The target is a sulfurtransferase TusA family protein from Neokomagataea, and the binder is a 75-residue minibinder.

Target sequence: MKENEIHTIDIRDKKCPMTTVYIRTKFDSIDAGDKLEIILKGHETRKNVQEMLRFIPCIVVKDFDVYMDDNSFSGLIEKE

Starting binder sequence: SIAFMLALLNLSKNFVRAAMKAKSKKERRRIIREFKRKFRKIKKKFVSPKAVRRDVKEFEELMKETFAEIAAKKQ

Predicted complex (target, then binder):
Amino acid sequence: MKENEIHTIDIRDKKCPMTTVYIRTKFDSIDAGDKLEIILKGHETRKNVQEMLRFIPCIVVKDFDVYMDDNSFSGLIEKE
Amino acid sequence: SIAFMLALLNLSKNFVRAAMKAKSKKERRRIIREFKRKFRKIKKKFVSPKAVRRDVKEFEELMKETFAEIAAKKQ
């Protein structure tokens, strides 16, 4: 039986619209049932990514919450 | 804009699908060239020429990294 994995993508140094491309490419490369932690920076990027996730076949396991004191946030999604 | 975001989501999905099927260095190079062209077209509709060039280069590096990750996973 295959064990599900938790992957991480850190996009704190990326800007829109490249954030969309980075997240989607990583999401499509992981297996169904795997989880993806997304680390991002800034309130605008957080809102844009939250909207984008509505169009991806994922379950939001943990909504974005404060990650570090650099205005960053971490969220966790699961692939279908 | 929503249209721009959806175009990029679809492009990324199609790239990964093609990348998963690639069997050779020649095929990987063809896919990179194809998706650079598609990405450039999308960006030209929505952003300045300078931003297009920078972002196309960044997308190319992401595609190369994605191929490396796929190869490592198959081990």

Every structure and every effect described here is computed; none of it comes from a binding measurement.

## Round 1: M5L/S12W

Following M5L/S12W, this binder is predicted to bind the target much more weakly, so the starting design remains the current lead. Both residues sit on the binder's first helix. In the lead, Met5 lies against the target's Met52 and Phe55, while Ser12 rests on the target's Arg24. With both edits in place, the model finds no reliable position for Leu5 or Trp12. One plausible reason is that Trp is far bulkier than Ser, but the edits arrive together, so neither can be singled out.

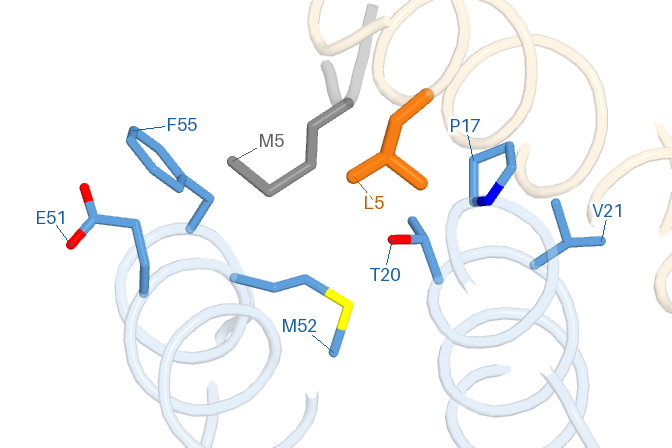
Close-up of M5L/S12W laid onto the earlier design's pose, with the old side chains in gray, the new ones in orange and target residues including Thr20, Met52 and Phe55 in blue. Throughout, dashed lines are the polar contacts of just the one model drawn; only those that persist from model to model count as bonds in the text.

## Round 2: F15N

Applied to the current lead, F15N is predicted to disfavor binding, and the lead stays as it is. Phe15, on the first helix, has only a marginal contact with the target's Thr25. Asn15 has no dependable placement at all. The edit swaps a large nonpolar ring for a small polar group, but so slight an original contact does not really explain the loss.

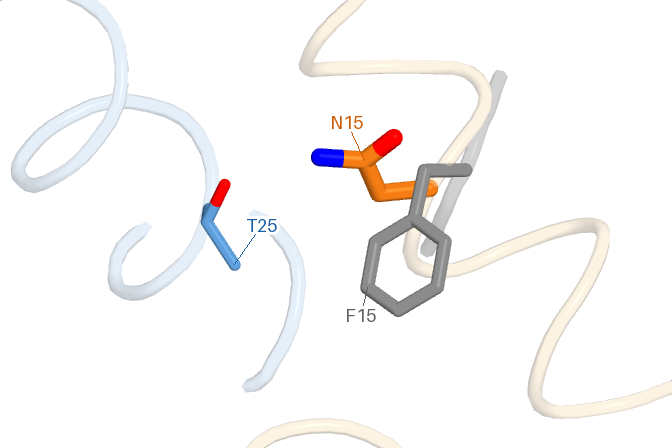
Close-up of F15N beside the target's Thr25.

## Round 3: D55N

The D55N variant's engagement with the target likely intensifies, and it becomes the current lead. Position 55 is on the binder's third helix, where Asp55 sits against the target's Met18. Asn55 keeps that same contact, so the contact list alone does not account for the gain. What changes is charge: Asn is similar in size to Asp but neutral, which probably suits a nonpolar neighbor like Met18 better.

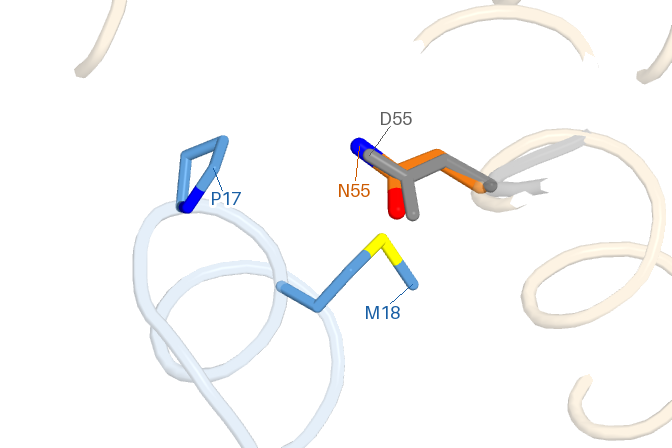
Close-up of D55N with the target's Pro17 and Met18.

## Round 4: M5F

For binding to the target, M5F is predicted to be detrimental, and the current lead is kept. Met5 touches the target's Met52 and Phe55. Phe5 holds both and adds Thr20, so on contacts alone it looks like an improvement. The contacts therefore don't explain the result. Perhaps the stiff aromatic ring settles less comfortably here than Met's flexible chain.

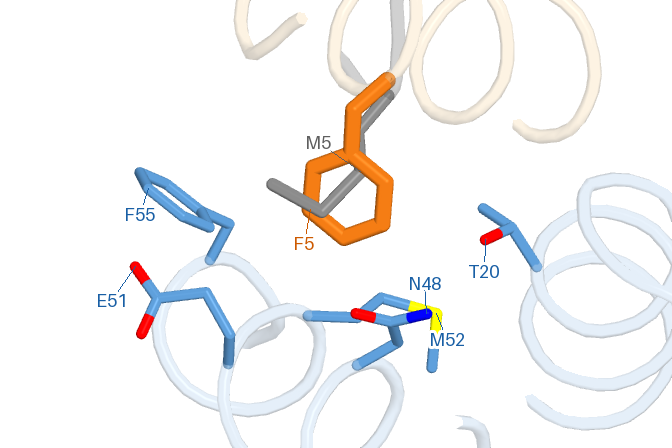
Close-up of M5F with target residues including Thr20, Met52 and Phe55.

## Round 5: S12D/V16K

Scoring S12D/V16K suggests much poorer binding to the target, so the current lead is unchanged. Ser12 rests on the target's Arg24, and Val16, one helical turn further along, sits against Thr25 and Asp28. On paper the new charges are complementary: Asp12 could face Arg24, and Lys16 could face Asp28. Yet neither new residue has a trustworthy position in the model. Opposite charges on paper evidently do not guarantee a predicted gain, and the pair leaves open which edit does the damage.

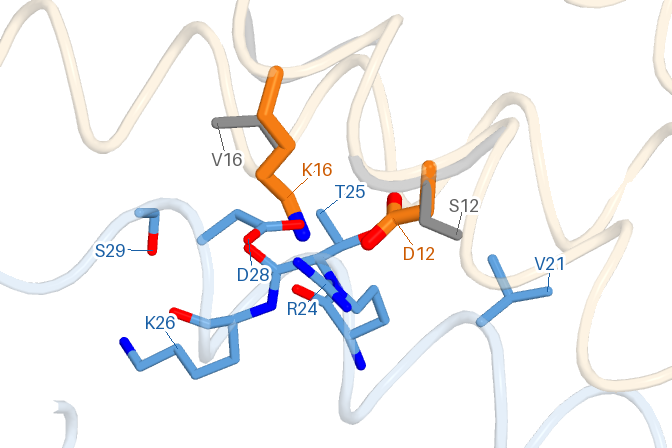
Close-up of S12D/V16K laid onto the earlier design's pose, with target residues including Arg24, Thr25 and Asp28.

## Round 6: S12V

Following S12V, this binder is predicted to bind the target more strongly, and it takes over as the current lead. Ser12 touches only the target's Arg24. Val12 keeps Arg24 and also reaches Val21 and Thr25, although the neighboring binder residue Lys13 gives up its contact with the target's Asp28. The likely benefit is a modest nonpolar side chain covering more of the target's helix than a small polar one can.

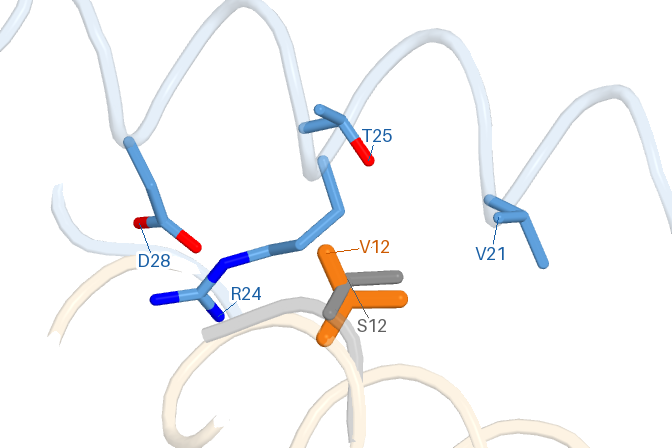
Close-up of S12V with the target's Val21, Arg24, Thr25 and Asp28.

## Round 7: E69K

Applied to the current lead, E69K is predicted to disfavor binding, and the lead carries on unchanged. Glu69 lies toward the end of the third helix. It forms a salt bridge with the target's Lys26 in the starting design, but in the current lead it only grazes that residue. Lys69 places a second positive charge near Lys26, and repulsion between the two probably accounts for the loss.

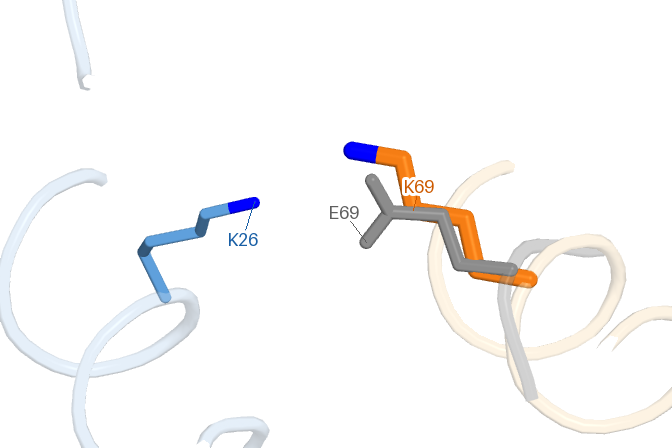
Close-up of E69K near the target's Lys26.

## Round 8: V16E

The V16E variant's engagement with the target likely fades sharply, so the current lead stays in place. Val16 sits against the target's Thr25 and Asp28. Glu16 still touches Asp28, but now as one negative charge beside another, and the contact with Thr25 is gone. Other binder residues suffer too: Leu8 loses Val21, while Val12 and Thr66 both lose Thr25. Repulsion from Asp28 likely contributes, as does the loss of a compact nonpolar side chain, a loss that V16K in round 5 shares.

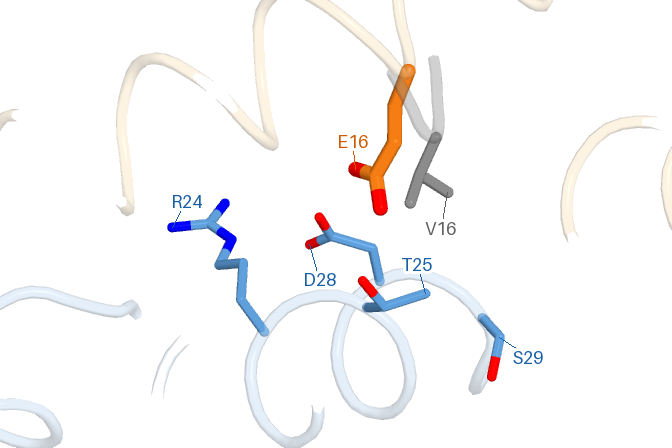
Close-up of V16E with the target's Arg24, Thr25, Asp28 and Ser29.

## Round 9: K13R/M20F

For binding to the target, K13R/M20F is predicted to be beneficial, and the double variant becomes the current lead. Both positions are on the first helix. Lys13 touches the target's Arg24; Arg13 does as well, despite the matching charges, and also contacts Asp28. Met20 and Phe20 both sit against the target's Ser29. The opposite charge of Asp28 may help Arg13, but the edits are never separated, so the credit stays shared.

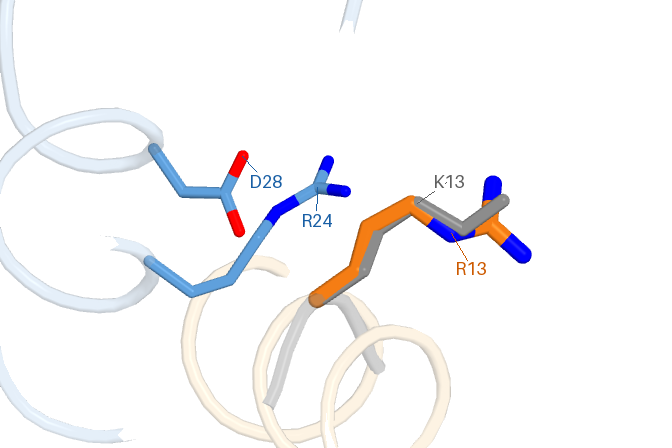
Close-up of the K13R edit with the target's Arg24 and Asp28.

## Round 10: N55D

Scoring N55D suggests poorer binding to the target, and the current lead is retained. This edit reverses round 3 in a binder that has since changed at positions 12, 13 and 20. Asp55 keeps the contact with the target's Met18, while Arg13, on the other helix, loses Asp28. The result agrees with round 3: a negative charge beside Met18 is probably less welcome than a neutral amide.

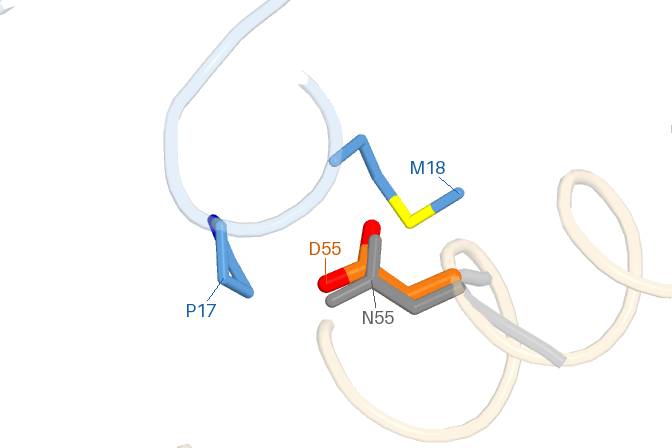
Close-up of N55D with the target's Pro17 and Met18.

## Round 11: V47L/N55D

Following V47L/N55D, this binder is predicted to bind the target much more weakly, so the current lead holds. Position 47 is in a loop and has no lasting contact with the target, whether as Val or Leu. Asp55 again touches Met18, just as Asn55 does. N55D alone brings a smaller predicted loss in round 10, which hints that V47L adds to the harm. The contacts offer no explanation for how.

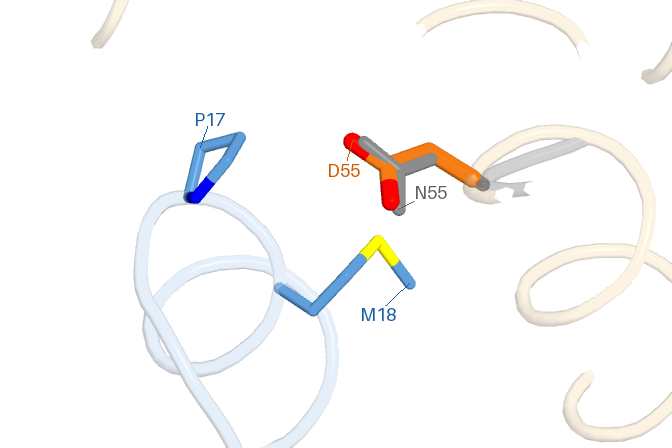
Close-up of the N55D edit in the V47L/N55D variant, with the target's Pro17 and Met18.

## Round 12: E69Q

Applied to the current lead, E69Q is predicted to be binding-neutral, and the lead is not replaced. Glu69 only brushes the target's Lys26, and Gln69 has no lasting contact with the target. Set beside round 7, this is informative. Removing the negative charge costs little, whereas putting a positive one in its place is predicted to hurt. Position 69 seems to tolerate neutrality but not a charge that matches Lys26.

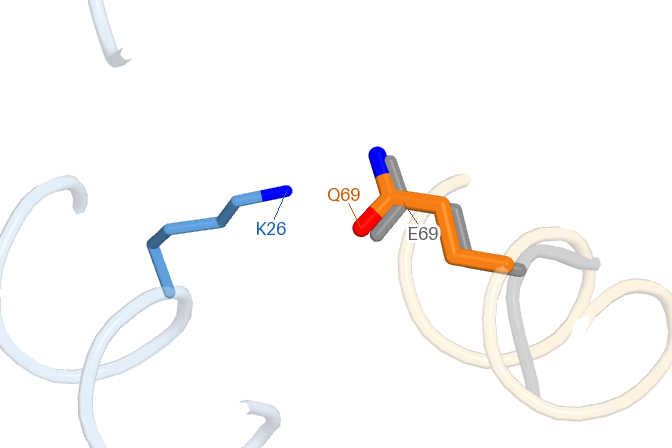
Close-up of E69Q near the target's Lys26.

## Round 13: L9A

The L9A variant's engagement with the target likely fades sharply, and the current lead remains. Leu9, on the first helix, reaches four target residues: Thr20, Arg24, Met52 and Ile56. Ala9 keeps only Arg24. The likely reason is simple: Ala is too short to fill the space Leu occupies, so nonpolar contact with Met52 and Ile56 disappears.

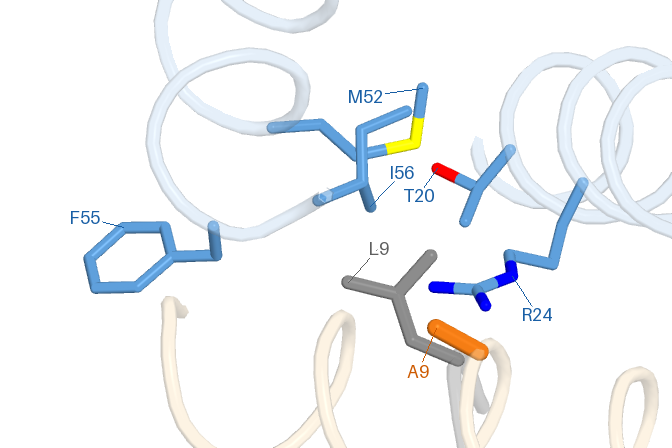
Close-up of L9A with target residues including Thr20, Arg24, Met52 and Ile56.

## Round 14: T66Y

For binding to the target, T66Y is predicted to be strongly detrimental, so the current lead is kept. Thr66, on the third helix, touches the target's Thr25. Tyr66 holds that contact and gains Ser29, yet its surroundings pay for it: Arg13 loses both Arg24 and Asp28, and Phe20 loses Ser29. The large ring probably crowds a spot that suits a small side chain.

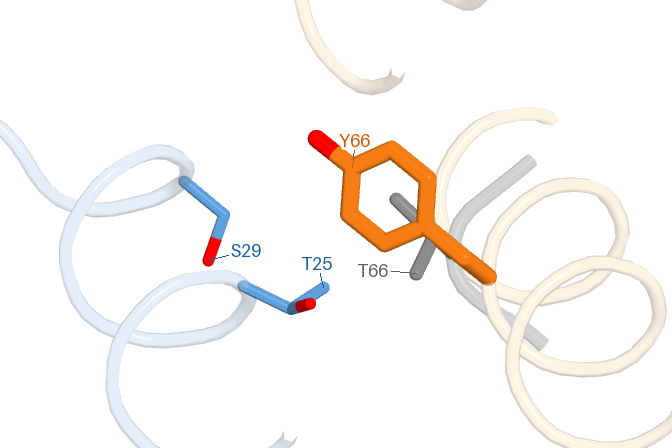
Close-up of T66Y with the target's Thr25 and Ser29.

## Round 15: E58R

Scoring E58R suggests poorer binding to the target, and the current lead stands. Glu58, on the third helix, lies against the target's Met18 and Tyr22 and hydrogen-bonds to Tyr22. Arg58 has only faint contact with either residue and no hydrogen bond, while Arg13 again loses Arg24 and Asp28. Charge probably matters too, since the target's Lys14, which pairs with Glu58 in the starting design, would repel an Arg.

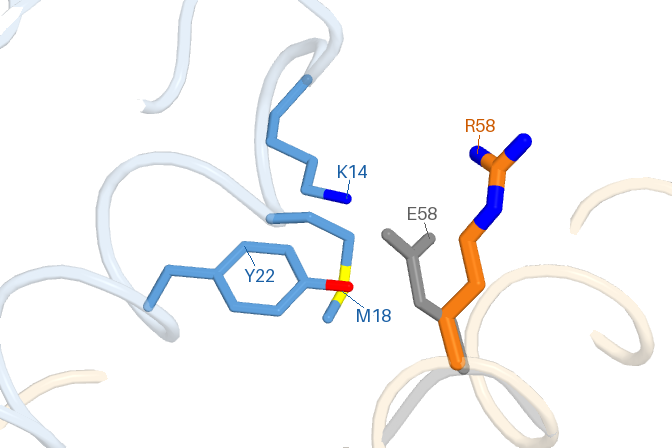
Close-up of E58R with the target's Lys14, Met18 and Tyr22.

## Round 16: L62H

Following L62H, this binder is predicted to bind the target about as strongly as before, so the current lead does not change. Leu62, on the third helix, touches the target's Val21, Tyr22 and Thr25. His62 keeps all three and adds a hydrogen bond to Thr25, and Leu8 picks up Thr20. Against that, Arg13 loses Asp28, Asn55 loses Met18 and Thr66 loses Thr25. The gains and losses plausibly cancel.

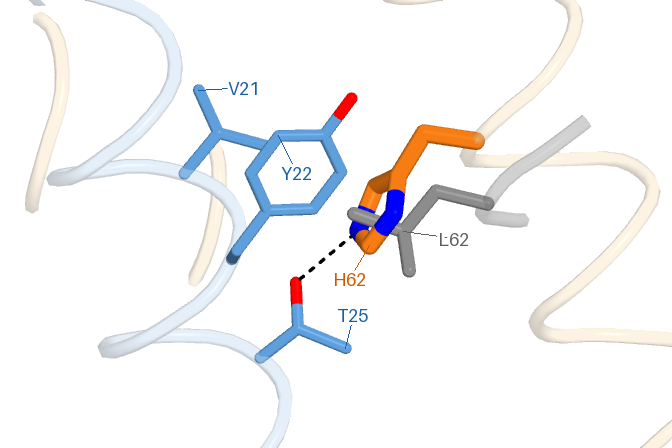
Close-up of L62H with the target's Val21, Tyr22 and Thr25.

## Round 17: I2L

Applied to the current lead, I2L is predicted to be binding-neutral, and the lead is left as it is. Ile2, near the start of the first helix, touches the target's Glu51 and Phe55. Leu2 keeps Phe55 but not Glu51. The two side chains are equally nonpolar and alike in size, so contact with Phe55 is probably the part that counts.

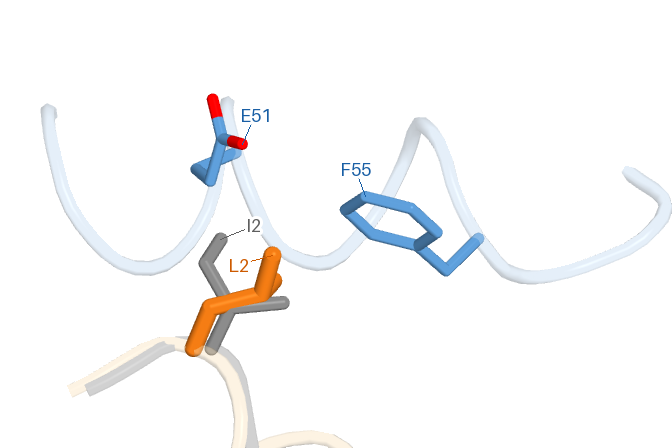
Close-up of I2L with the target's Glu51 and Phe55.

## The best design

The overall best is the lead from round 9, which carries S12V, K13R, M20F and D55N. It is predicted to bind far more strongly than the starting design.

Best binder sequence: SIAFMLALLNLVRNFVRAAFKAKSKKERRRIIREFKRKFRKIKKKFVSPKAVRRNVKEFEELMKETFAEIAAKKQ

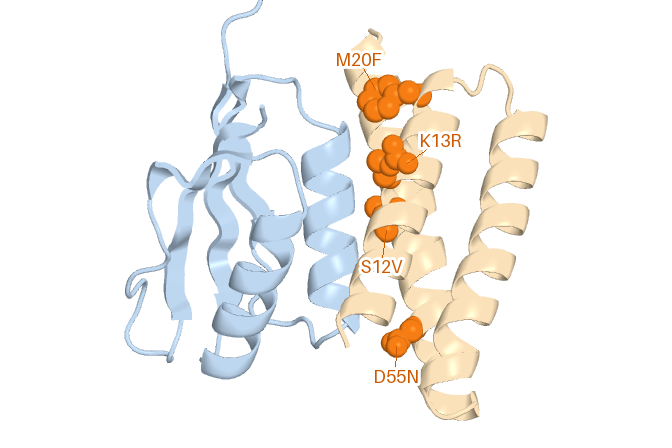
The whole final complex, with the target in pale blue, the binder in pale orange and the side chains that differ from the start as orange spheres.

## What this target wants from a binder

The predictions favor a first helix with a nonpolar face. Leu9 is its clearest anchor, needing enough length to reach Met52 and Ile56 on the target. Position 5 favors Met over Phe; Leu is tried there only alongside S12W. Position 2 accepts Ile or Leu. Val suits position 12 better than Ser, and position 16 favors Val, with Glu a poor choice beside the target's Asp28. Asp12, Trp12 and Lys16 appear only in losing pairs, so the case against each is less certain. Arg13 and Phe20 are favored as a pair.

On the third helix, the predictions favor neutral Asn55 beside Met18, Glu58 near Tyr22 and Lys14, and a small Thr66. Position 62 takes Leu or His, and position 69 takes Glu or Gln. Lys73, never varied, hydrogen-bonds to the backbone of the target's Ser29 and forms a salt bridge with Asp31, so it is reasonable to keep.

What to avoid is a charge that matches its target neighbor at positions 16, 58 or 69, a shortened side chain at position 9, and a bulky ring at position 66. Added contacts alone are a weak guide: Phe5 and Tyr66 each gain one and are still predicted to bind less well.